# Side-chain replacements in a minibinder against a Sel1 repeat protein

The target is a Sel1 repeat family protein from Gammaproteobacteria: MRYSWLILLVLLVGCASRPSERAIINMPVSDVLPLAEEGDSNAMHALCYRYLYGEDGAQKNYETAFKWCEKSALTGQSSSLTLLAEMYYLGQYVKRDYDKAFTYYKKAAGKDHNHAQFMLFVMYNSGQSVEKDIKKAEYWIKRAARNGNPQAQKILRN

The starting design is a 78-residue minibinder: MLDELEMMEKILKAGLEEVKEAKKTIKNKRERKMIFRNAYMVPMAMIFSAEDGKNKELADPNSPLFKLAEELMQAIEE

This is the structural model for those sequences.
């Protein structure tokens, strides 16, 4: 009985010790790095973001950003899928590849990431990776707007 | 549906409006920068396509879309 509640308390404390995504935003890189190395997908995303843009104590480093984004994206983290797609779309560290960008944007868009949904609209409208398809473009811009994408909302308002 | 060039103009104008509005109304720096980064994706892709020999009209500094893309990029950088 005593060992039962101690085991439960340790499990609850262990779960409760994981910082929220918002708490990670305020951590220095030195505190985020061990969390990312232990597999916390939000910590991995935070490192990708920081190294991609050179923010929050990280100098811009596309190779480091790519490595962390790949790891975070494997967990299905939609913001990391979106940043990984961005790297392929622009050719940051990797050769520009619209097919890979589309693949990762589609995964993130399926998780309701509104910027990824907006980028699918752009890609269908312009025939990037896929043939131009006005009906699919309309589908994705409407979903992006419904999910709060401000550019999509402005385009549809007019 | 608008043709591709007309829709691209709408995309760039919406991005420019969003950047200008965020500068005035959004005080959180991280939130504001996210809006800027989202808005710059399309103009950067247009510039890269022009450099690759696609959309040669965008290589003309006087083209309306090139000027609009540059205006958006300048608004982001300011």
């Amino acid at each position: 009985m005593r060992y039962s509640w101690l085991i439960l308390l340790v499990l609850l404390v262990g779960c409760a010790s994981r910082p929220s995504e918002r708490a990670i935003i305020n951590m220095p890189v030195s505190d985020v790095l061990p969390l990312a190395e232990e597999g916390d997908s939000n910590a991995m995303h935070a490192l990708c973001y920081r190294y991609l843009y050179g923010e929050d104590g990280a100098q811009k480093n596309y190779e480091t950003a790519f490595k962390w984004c790949e790891k975070s994206a494997l967990t299905g983290q939609s913001s990391s899928l979106t940043l990984l797609a961005e790297m392929y779309y622009l050719g940051q560290y990797v050769k520009r590849d619209y097919d890979k960008a589309f693949t990762y944007y589609k995964k993130a868009a399926g998780k309701d990431h509104n910027h990824a949904q907006f980028m699918l609209f752009v890609m269908y409208n312009s025939g990037q990776s896929v043939e131009k398809d006005i009906k699919k473009a309309e589908y994705w811009i409407k979903r992006a707007a419904r999910n709060g994408n401000p550019q999509a909302q402005k385009i549809l308002r007019n | 549906m608008l043709d591709e060039l007309e829709m691209m103009e709408k995309i760039l104008k919406a991005g420019l409006e969003e950047v200008k509005e965020a500068k005035k109304t959004i005080k959180n720096k991280r939130e504001r920068k996210m809006i800027f980064r989202n808005a710059y994706m399309v103009p950067m892709a247009m510039i890269f396509s022009a450099e690759d020999g696609k959309n040669k009209e965008l290589a003309d500094p006087n083209s309306p879309l090139f000027k609009l893309a540059e205006e958006l990029m300048q608004a982001i950088e300011e």

All structures and effects on binding reported here come from computation, not experiment.

The site is largely helical. Binder helix 1 lies against a hydrophobic patch formed by target F118, F121 and I155, with K132 and K154 nearby. Binder helix 2 runs from target Y49, Y53, E55 and D56, across Y89 and L90, to R96. Each step modifies the parent sequence, meaning the best design so far, and is compared with it.

## 1. E17W and R37I

Binder E17 touches target K154, while binder R37 hydrogen-bonds to target Y49, rests on Y53 and forms a salt bridge with E55. Computed binding goes down with these replacements, so the starting design remains the parent.

W17 still touches target K154, but the salt bridges to that lysine from binder E18 and E21 disappear. I37 retains only target Y53. Lost polar contacts on either helix could account for the decline.

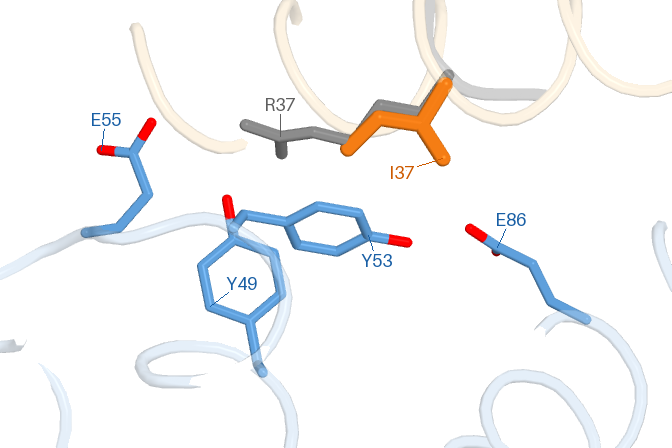
R37I is shown with target Y49, Y53 and E55, with the old side chain gray, the new one orange and target residues blue. Here and below, any dashes link polar atoms that lie close in one sampled model; the discussion ignores those that don't recur across predictions.

## 2. I11P, E17K, R37H and F48Y

Binder I11 sits in the hydrophobic patch, E17 meets target K154, R37 engages target Y49, Y53 and E55, and F48 covers target L90 and R96. Predicted affinity falls sharply.

The binder shifts. P11 loses target F118, K17 has no stable partner, and H37 trades target Y49 and E55 for E86, although Y48 adds target Y89 and Y98. Proline may distort helix 1, and K17 may be repelled by target K154.

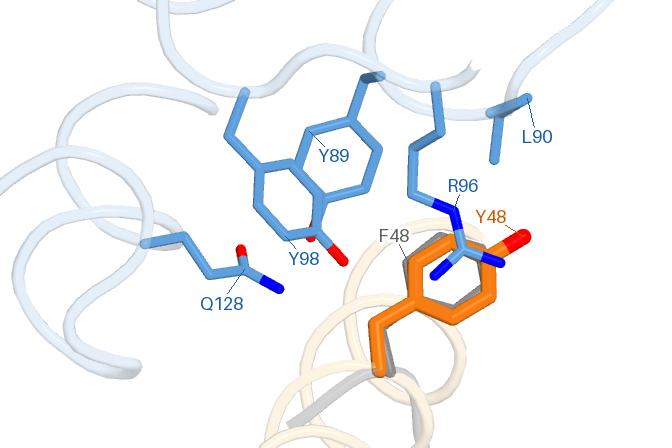
F48Y appears beside target Y89, L90, R96 and Y98, with the old binder superimposed on the new pose.

## 3. M1K, I11L, M41L and A45I

Binder M1 touches target I134 and E138, and I11 occupies the hydrophobic patch. M41 nestles among target E86, Y89, L90 and M119, while A45 faces target Y89. The variant badly underperforms in silico.

It cannot be placed reliably, so its contacts are unknown. Branched side chains may fit poorly where a flexible methionine and a small alanine sit, but no replacement is isolated.

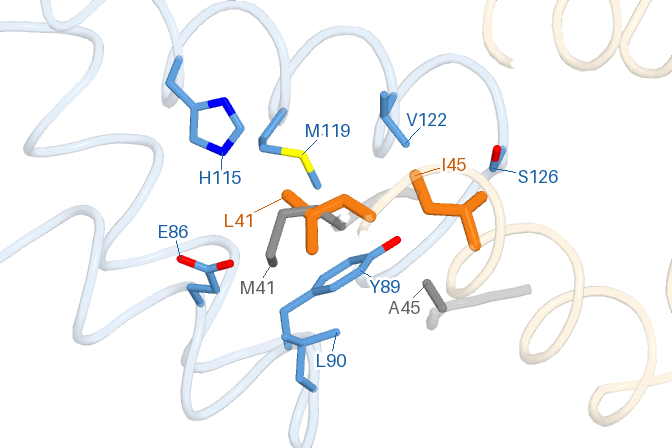
M41L and A45I are drawn with target E86, Y89, L90 and M119.

## 4. E17D and E21W

Both binder glutamates meet target K154, E21 through a salt bridge. Replacing them is expected to hurt binding.

D17 gains a salt bridge to target K154, but binder E18 loses its own and W21 makes no lasting contact. The lysine probably prefers the original cluster of acidic side chains.

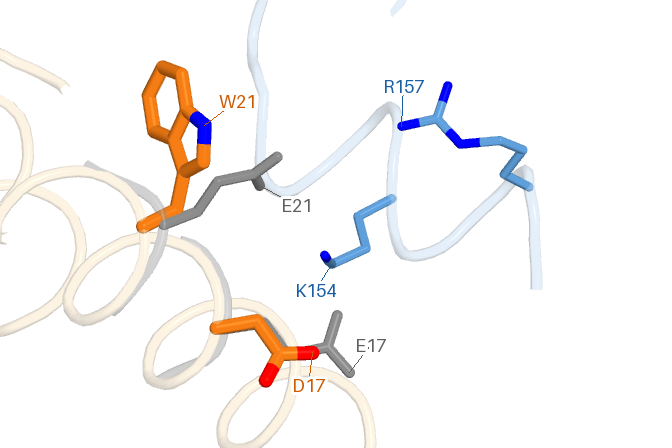
E17D and E21W are shown near target K154 and R157.

## 5. A39I and F48Q

Binder A39 only grazes target Q151, and F48 lies against target L90 and R96. Predicted affinity rises, and both replacements enter the parent sequence.

I39 now rests against target Q151. Q48 keeps the phenylalanine's partners and adds hydrogen bonds to target R96 and the L90 backbone. Elsewhere, binder I11 gains a backbone hydrogen bond to target Q151, and M34 reaches target Y49. Fuller packing and the new polar bonds may both contribute.

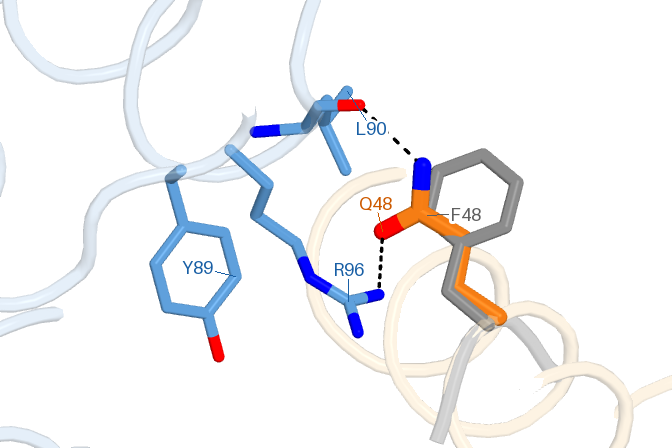
F48Q is shown with target Y89, L90 and R96.

## 6. E18A and R30K

Binder E18 touches target P150 and pairs with K154; binder R30 touches target I25 and Y49 and pairs with D56. Computed binding drops steeply, and the parent stands.

K30 preserves the salt bridge and hydrogen-bonds to the backbone of target I25, but loses Y49. A18 keeps only target P150, and binder E4 parts from target K132. Losing salt bridges at both ends of helix 1 is a plausible cause.

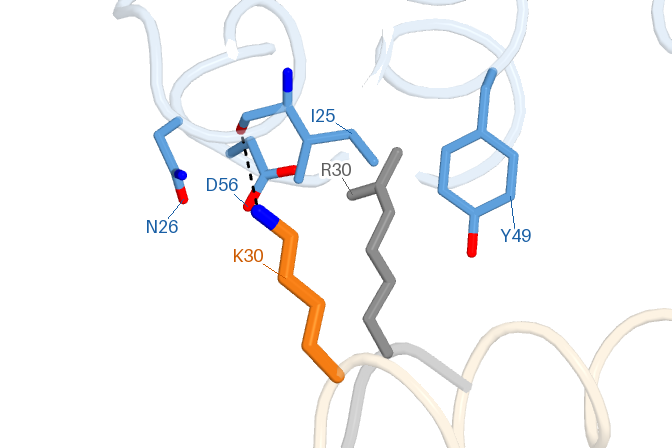
R30K appears with target I25, Y49 and D56.

## 7. I11T and I39N

Binder I11 contacts target F118, F121 and I155, and both its backbone and I39 meet target Q151. The replacements are predicted to impair binding severely.

T11 holds only target F118, N39 hydrogen-bonds to target Q151, and binder E18 loses target K154. Threonine is probably too small and polar to cover the patch, and new bonds from binder R37 to target Y53 and E86 do not appear to compensate.

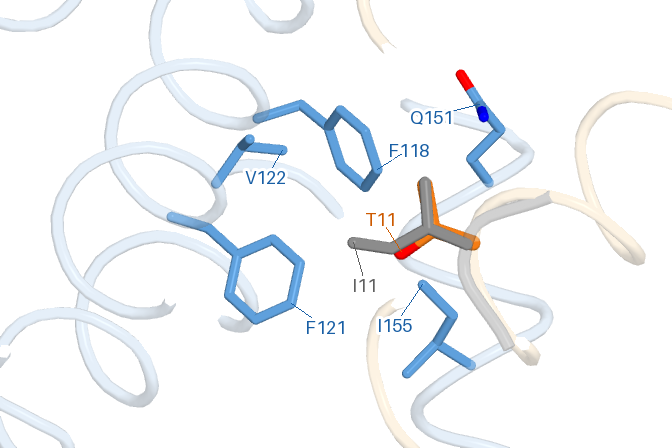
I11T is drawn among target F118, F121, Q151 and I155.

## 8. A14E and G15T

Binder A14 leans on target I155, and G15 brushes target Q151. This pair performs far below the parent in silico.

No dependable bound arrangement emerges. Small residues here may let helix 1 approach the target closely, in which case larger ones would crowd it, with glutamate also bringing charge to a hydrophobic surface.

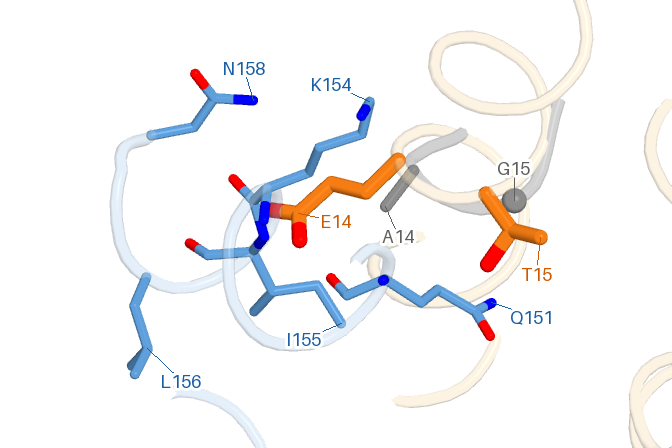
A14E and G15T are overlaid on the parent's pose beside target Q151, K154 and I155.

## 9. D3T and D52E

Binder D3, in a loop, has no consistent target partner, while D52 forms a salt bridge with target R96. Computed binding goes up, and both replacements are carried forward.

T3 likewise has no partner, and E52 keeps the same bridge, so the contacts do not explain the gain. The longer glutamate might reach the arginine more comfortably.

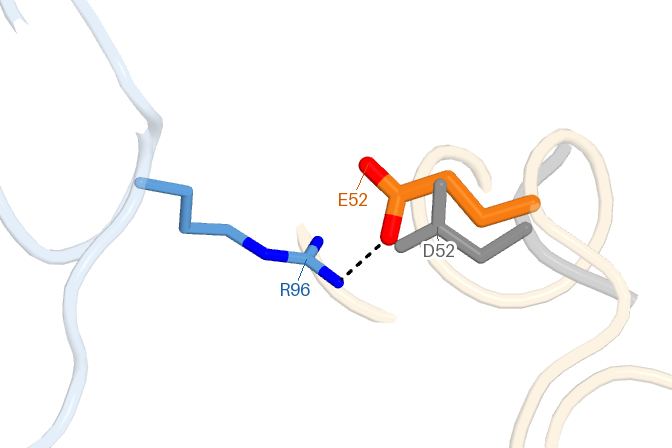
D52E is shown beside target R96.

## 10. M7F, A14L, E17Y and N38G

Binder M7 touches target F121 and N125, while A14, E17 and N38 touch target I155, K154 and H115, respectively. Predicted affinity falls a long way, leaving the parent unchanged.

The modelled complex is too uncertain to interpret. Added bulk along helix 1 could obstruct the fit, and glycine could destabilize helix 2.

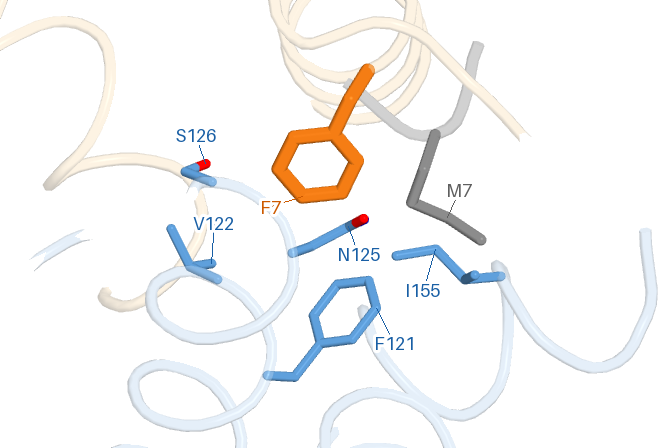
M7F appears with target F121, V122 and N125.

## 11. R37E and A45V

Binder R37 engages target Y49, Y53 and E55, and A45 abuts target Y89. These replacements are expected to hurt binding greatly.

The variant has no well-defined placement. Reversing the charge at binder position 37 probably turns attraction to target E55 into repulsion, and valine may crowd target Y89.

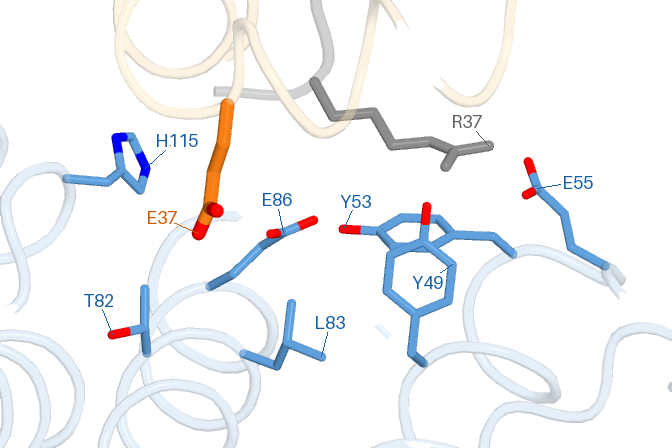
R37E is overlaid on the parent's pose near target Y49, Y53, E55 and E86.

## 12. R37I and Q48E

Binder R37 bonds to target Y49 and E55 while touching Y53, and Q48 hydrogen-bonds to target R96 and the L90 backbone. The variant underperforms in silico.

I37 again keeps only target Y53, and E48 merely skims target L90 and R96. Although its charge complements arginine, a charged glutamate cannot donate a hydrogen bond to a backbone carbonyl as glutamine can, which may add to the loss.

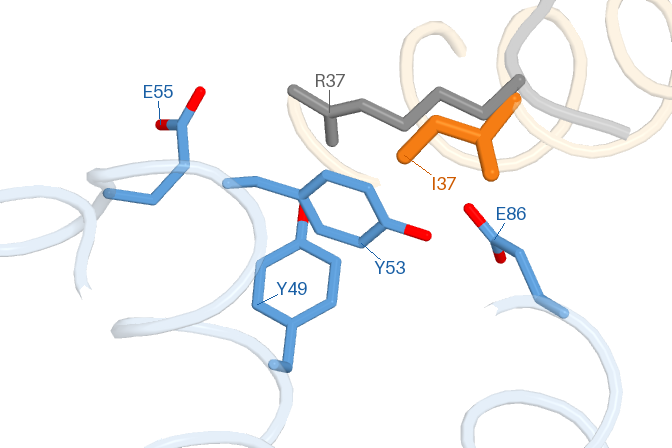
R37I is drawn with target Y49, Y53, E55 and E86.

## 13. E4Q, M7T, M41W and A45W

Binder E4 touches target S126 and pairs with K132, and M7 meets target F121 and N125. M41 lies among target E86, Y89, L90 and M119, with binder A45 also against Y89. Computed binding goes down markedly.

Both tryptophans keep the old partners and add hydrogen bonds, W41 to target H115 and W45 to target Y98. T7 retains its neighbors, but the salt bridges to target K132 and K154 from binder positions 4 and 18 vanish. Accommodating the large rings may compromise the fit elsewhere.

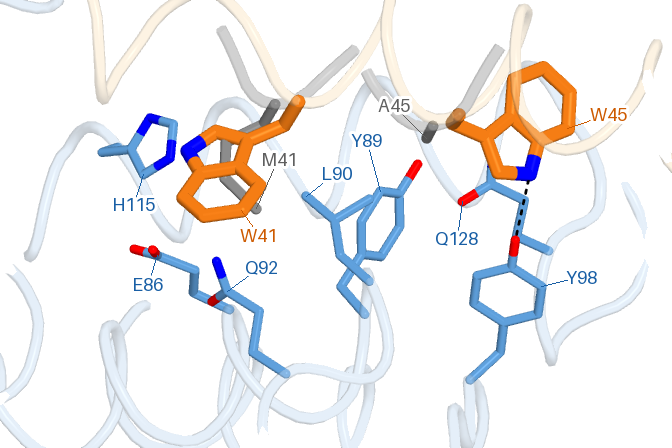
M41W and A45W appear among target Y89, L90, Y98 and H115.

## 14. I11Q and E52D

Binder I11 covers the hydrophobic patch, and E52 pairs with target R96. The combination is predicted to impair binding heavily.

New contacts cannot be assigned with confidence. Because earlier parents form the salt bridge with D52, the likelier cause is a polar glutamine facing target F118, F121 and I155.

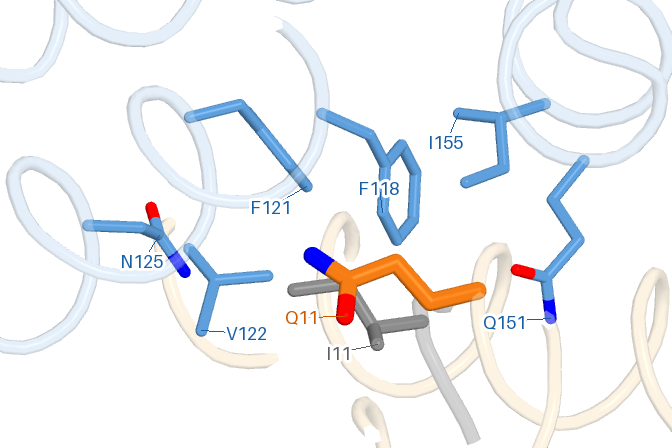
I11Q is shown with target F118, F121, Q151 and I155.

## 15. A45L and E52Y

Binder A45 sits against target Y89, and E52 balances the charge of target R96. Predicted affinity falls substantially.

The binder's position is unresolved. Tyrosine cannot form the salt bridge, and leucine may be too large. Every enlargement of A45 so far accompanies a steep decline, though always alongside other replacements.

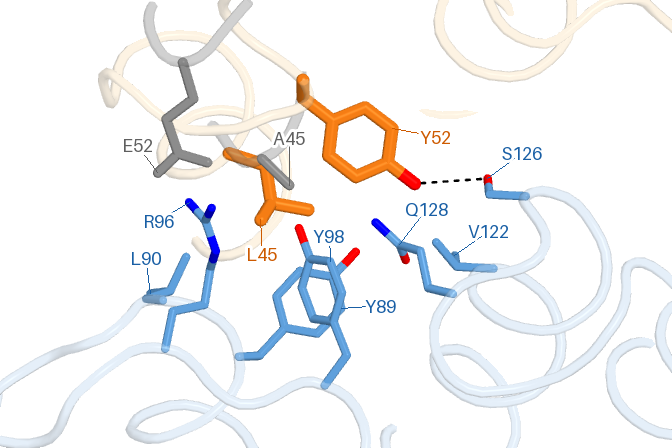
A45L and E52Y are drawn with target Y89, R96 and Y98.

## 16. M34V, R37Y, N38Q and M44K

Binder M34, N38 and M44 touch target Y49, H115 and L90, respectively, and R37 engages target Y49, Y53 and E55. The variant outperforms the parent in silico, and all four replacements are kept.

V34, Q38 and K44 retain those partners. Y37 lies against target Y49, Y53 and E55, with a hydrogen bond to E55 replacing the salt bridge. Binder Y40 gains a hydrogen bond to target E86, while Q48 loses its bond to target R96. Tyrosine may suit this position by combining aromatic packing with a hydroxyl donor, although its contribution is not isolated.

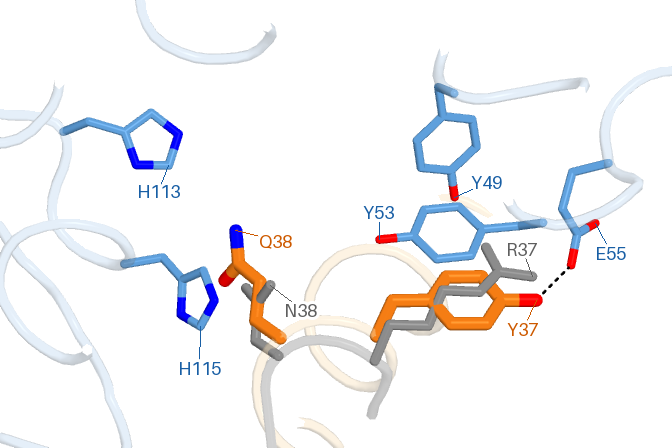
R37Y and N38Q appear with target Y49, Y53, E55 and H115.

## The resulting design and the target's preferences

The best design comes from step 16, and its predicted binding is far better than the starting design's. It carries D3T, M34V, R37Y, N38Q, A39I, M44K, F48Q and D52E.

Its sequence is: MLTELEMMEKILKAGLEEVKEAKKTIKNKRERKVIFYQIYMVPKAMIQSAEEGKNKELADPNSPLFKLAEELMQAIEE

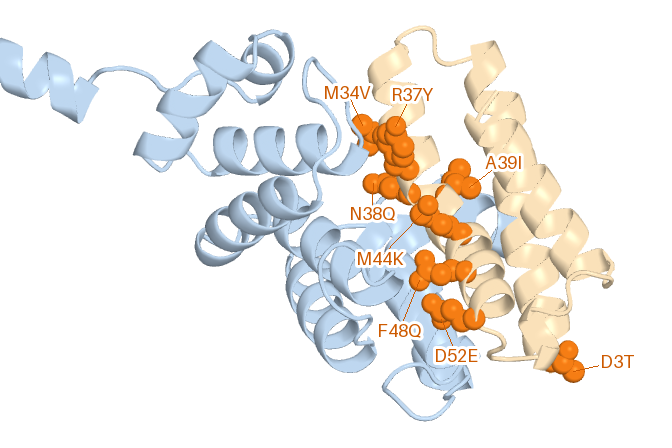
The final complex shows the target in pale blue, the binder in pale orange and side chains that differ from the start as orange spheres.

Because replacements are always tested in groups, preferences at single positions are inferences. On binder helix 1, the predictions favor hydrophobic I11 against target F118, F121 and I155, supported by binder M7 and small residues at positions 14 and 15. Acidic side chains flank this core, with binder E4 pairing with target K132, and binder E18 and E21 with target K154.

On helix 2, they favor a residue at position 37 that spans target Y49 and Y53 and bonds to E55, as tyrosine and arginine do. Flexible M41 and small A45 suit the surface around target Y89, glutamine at 48 bonds to the target L90 backbone, and an acid at 52 pairs with target R96.

The predictions disfavor proline or polar residues at binder position 11, added bulk at 14, 15 or 45, isoleucine or an acid at 37, and the loss of salt bridges to the target's lysines, even when new contacts form elsewhere.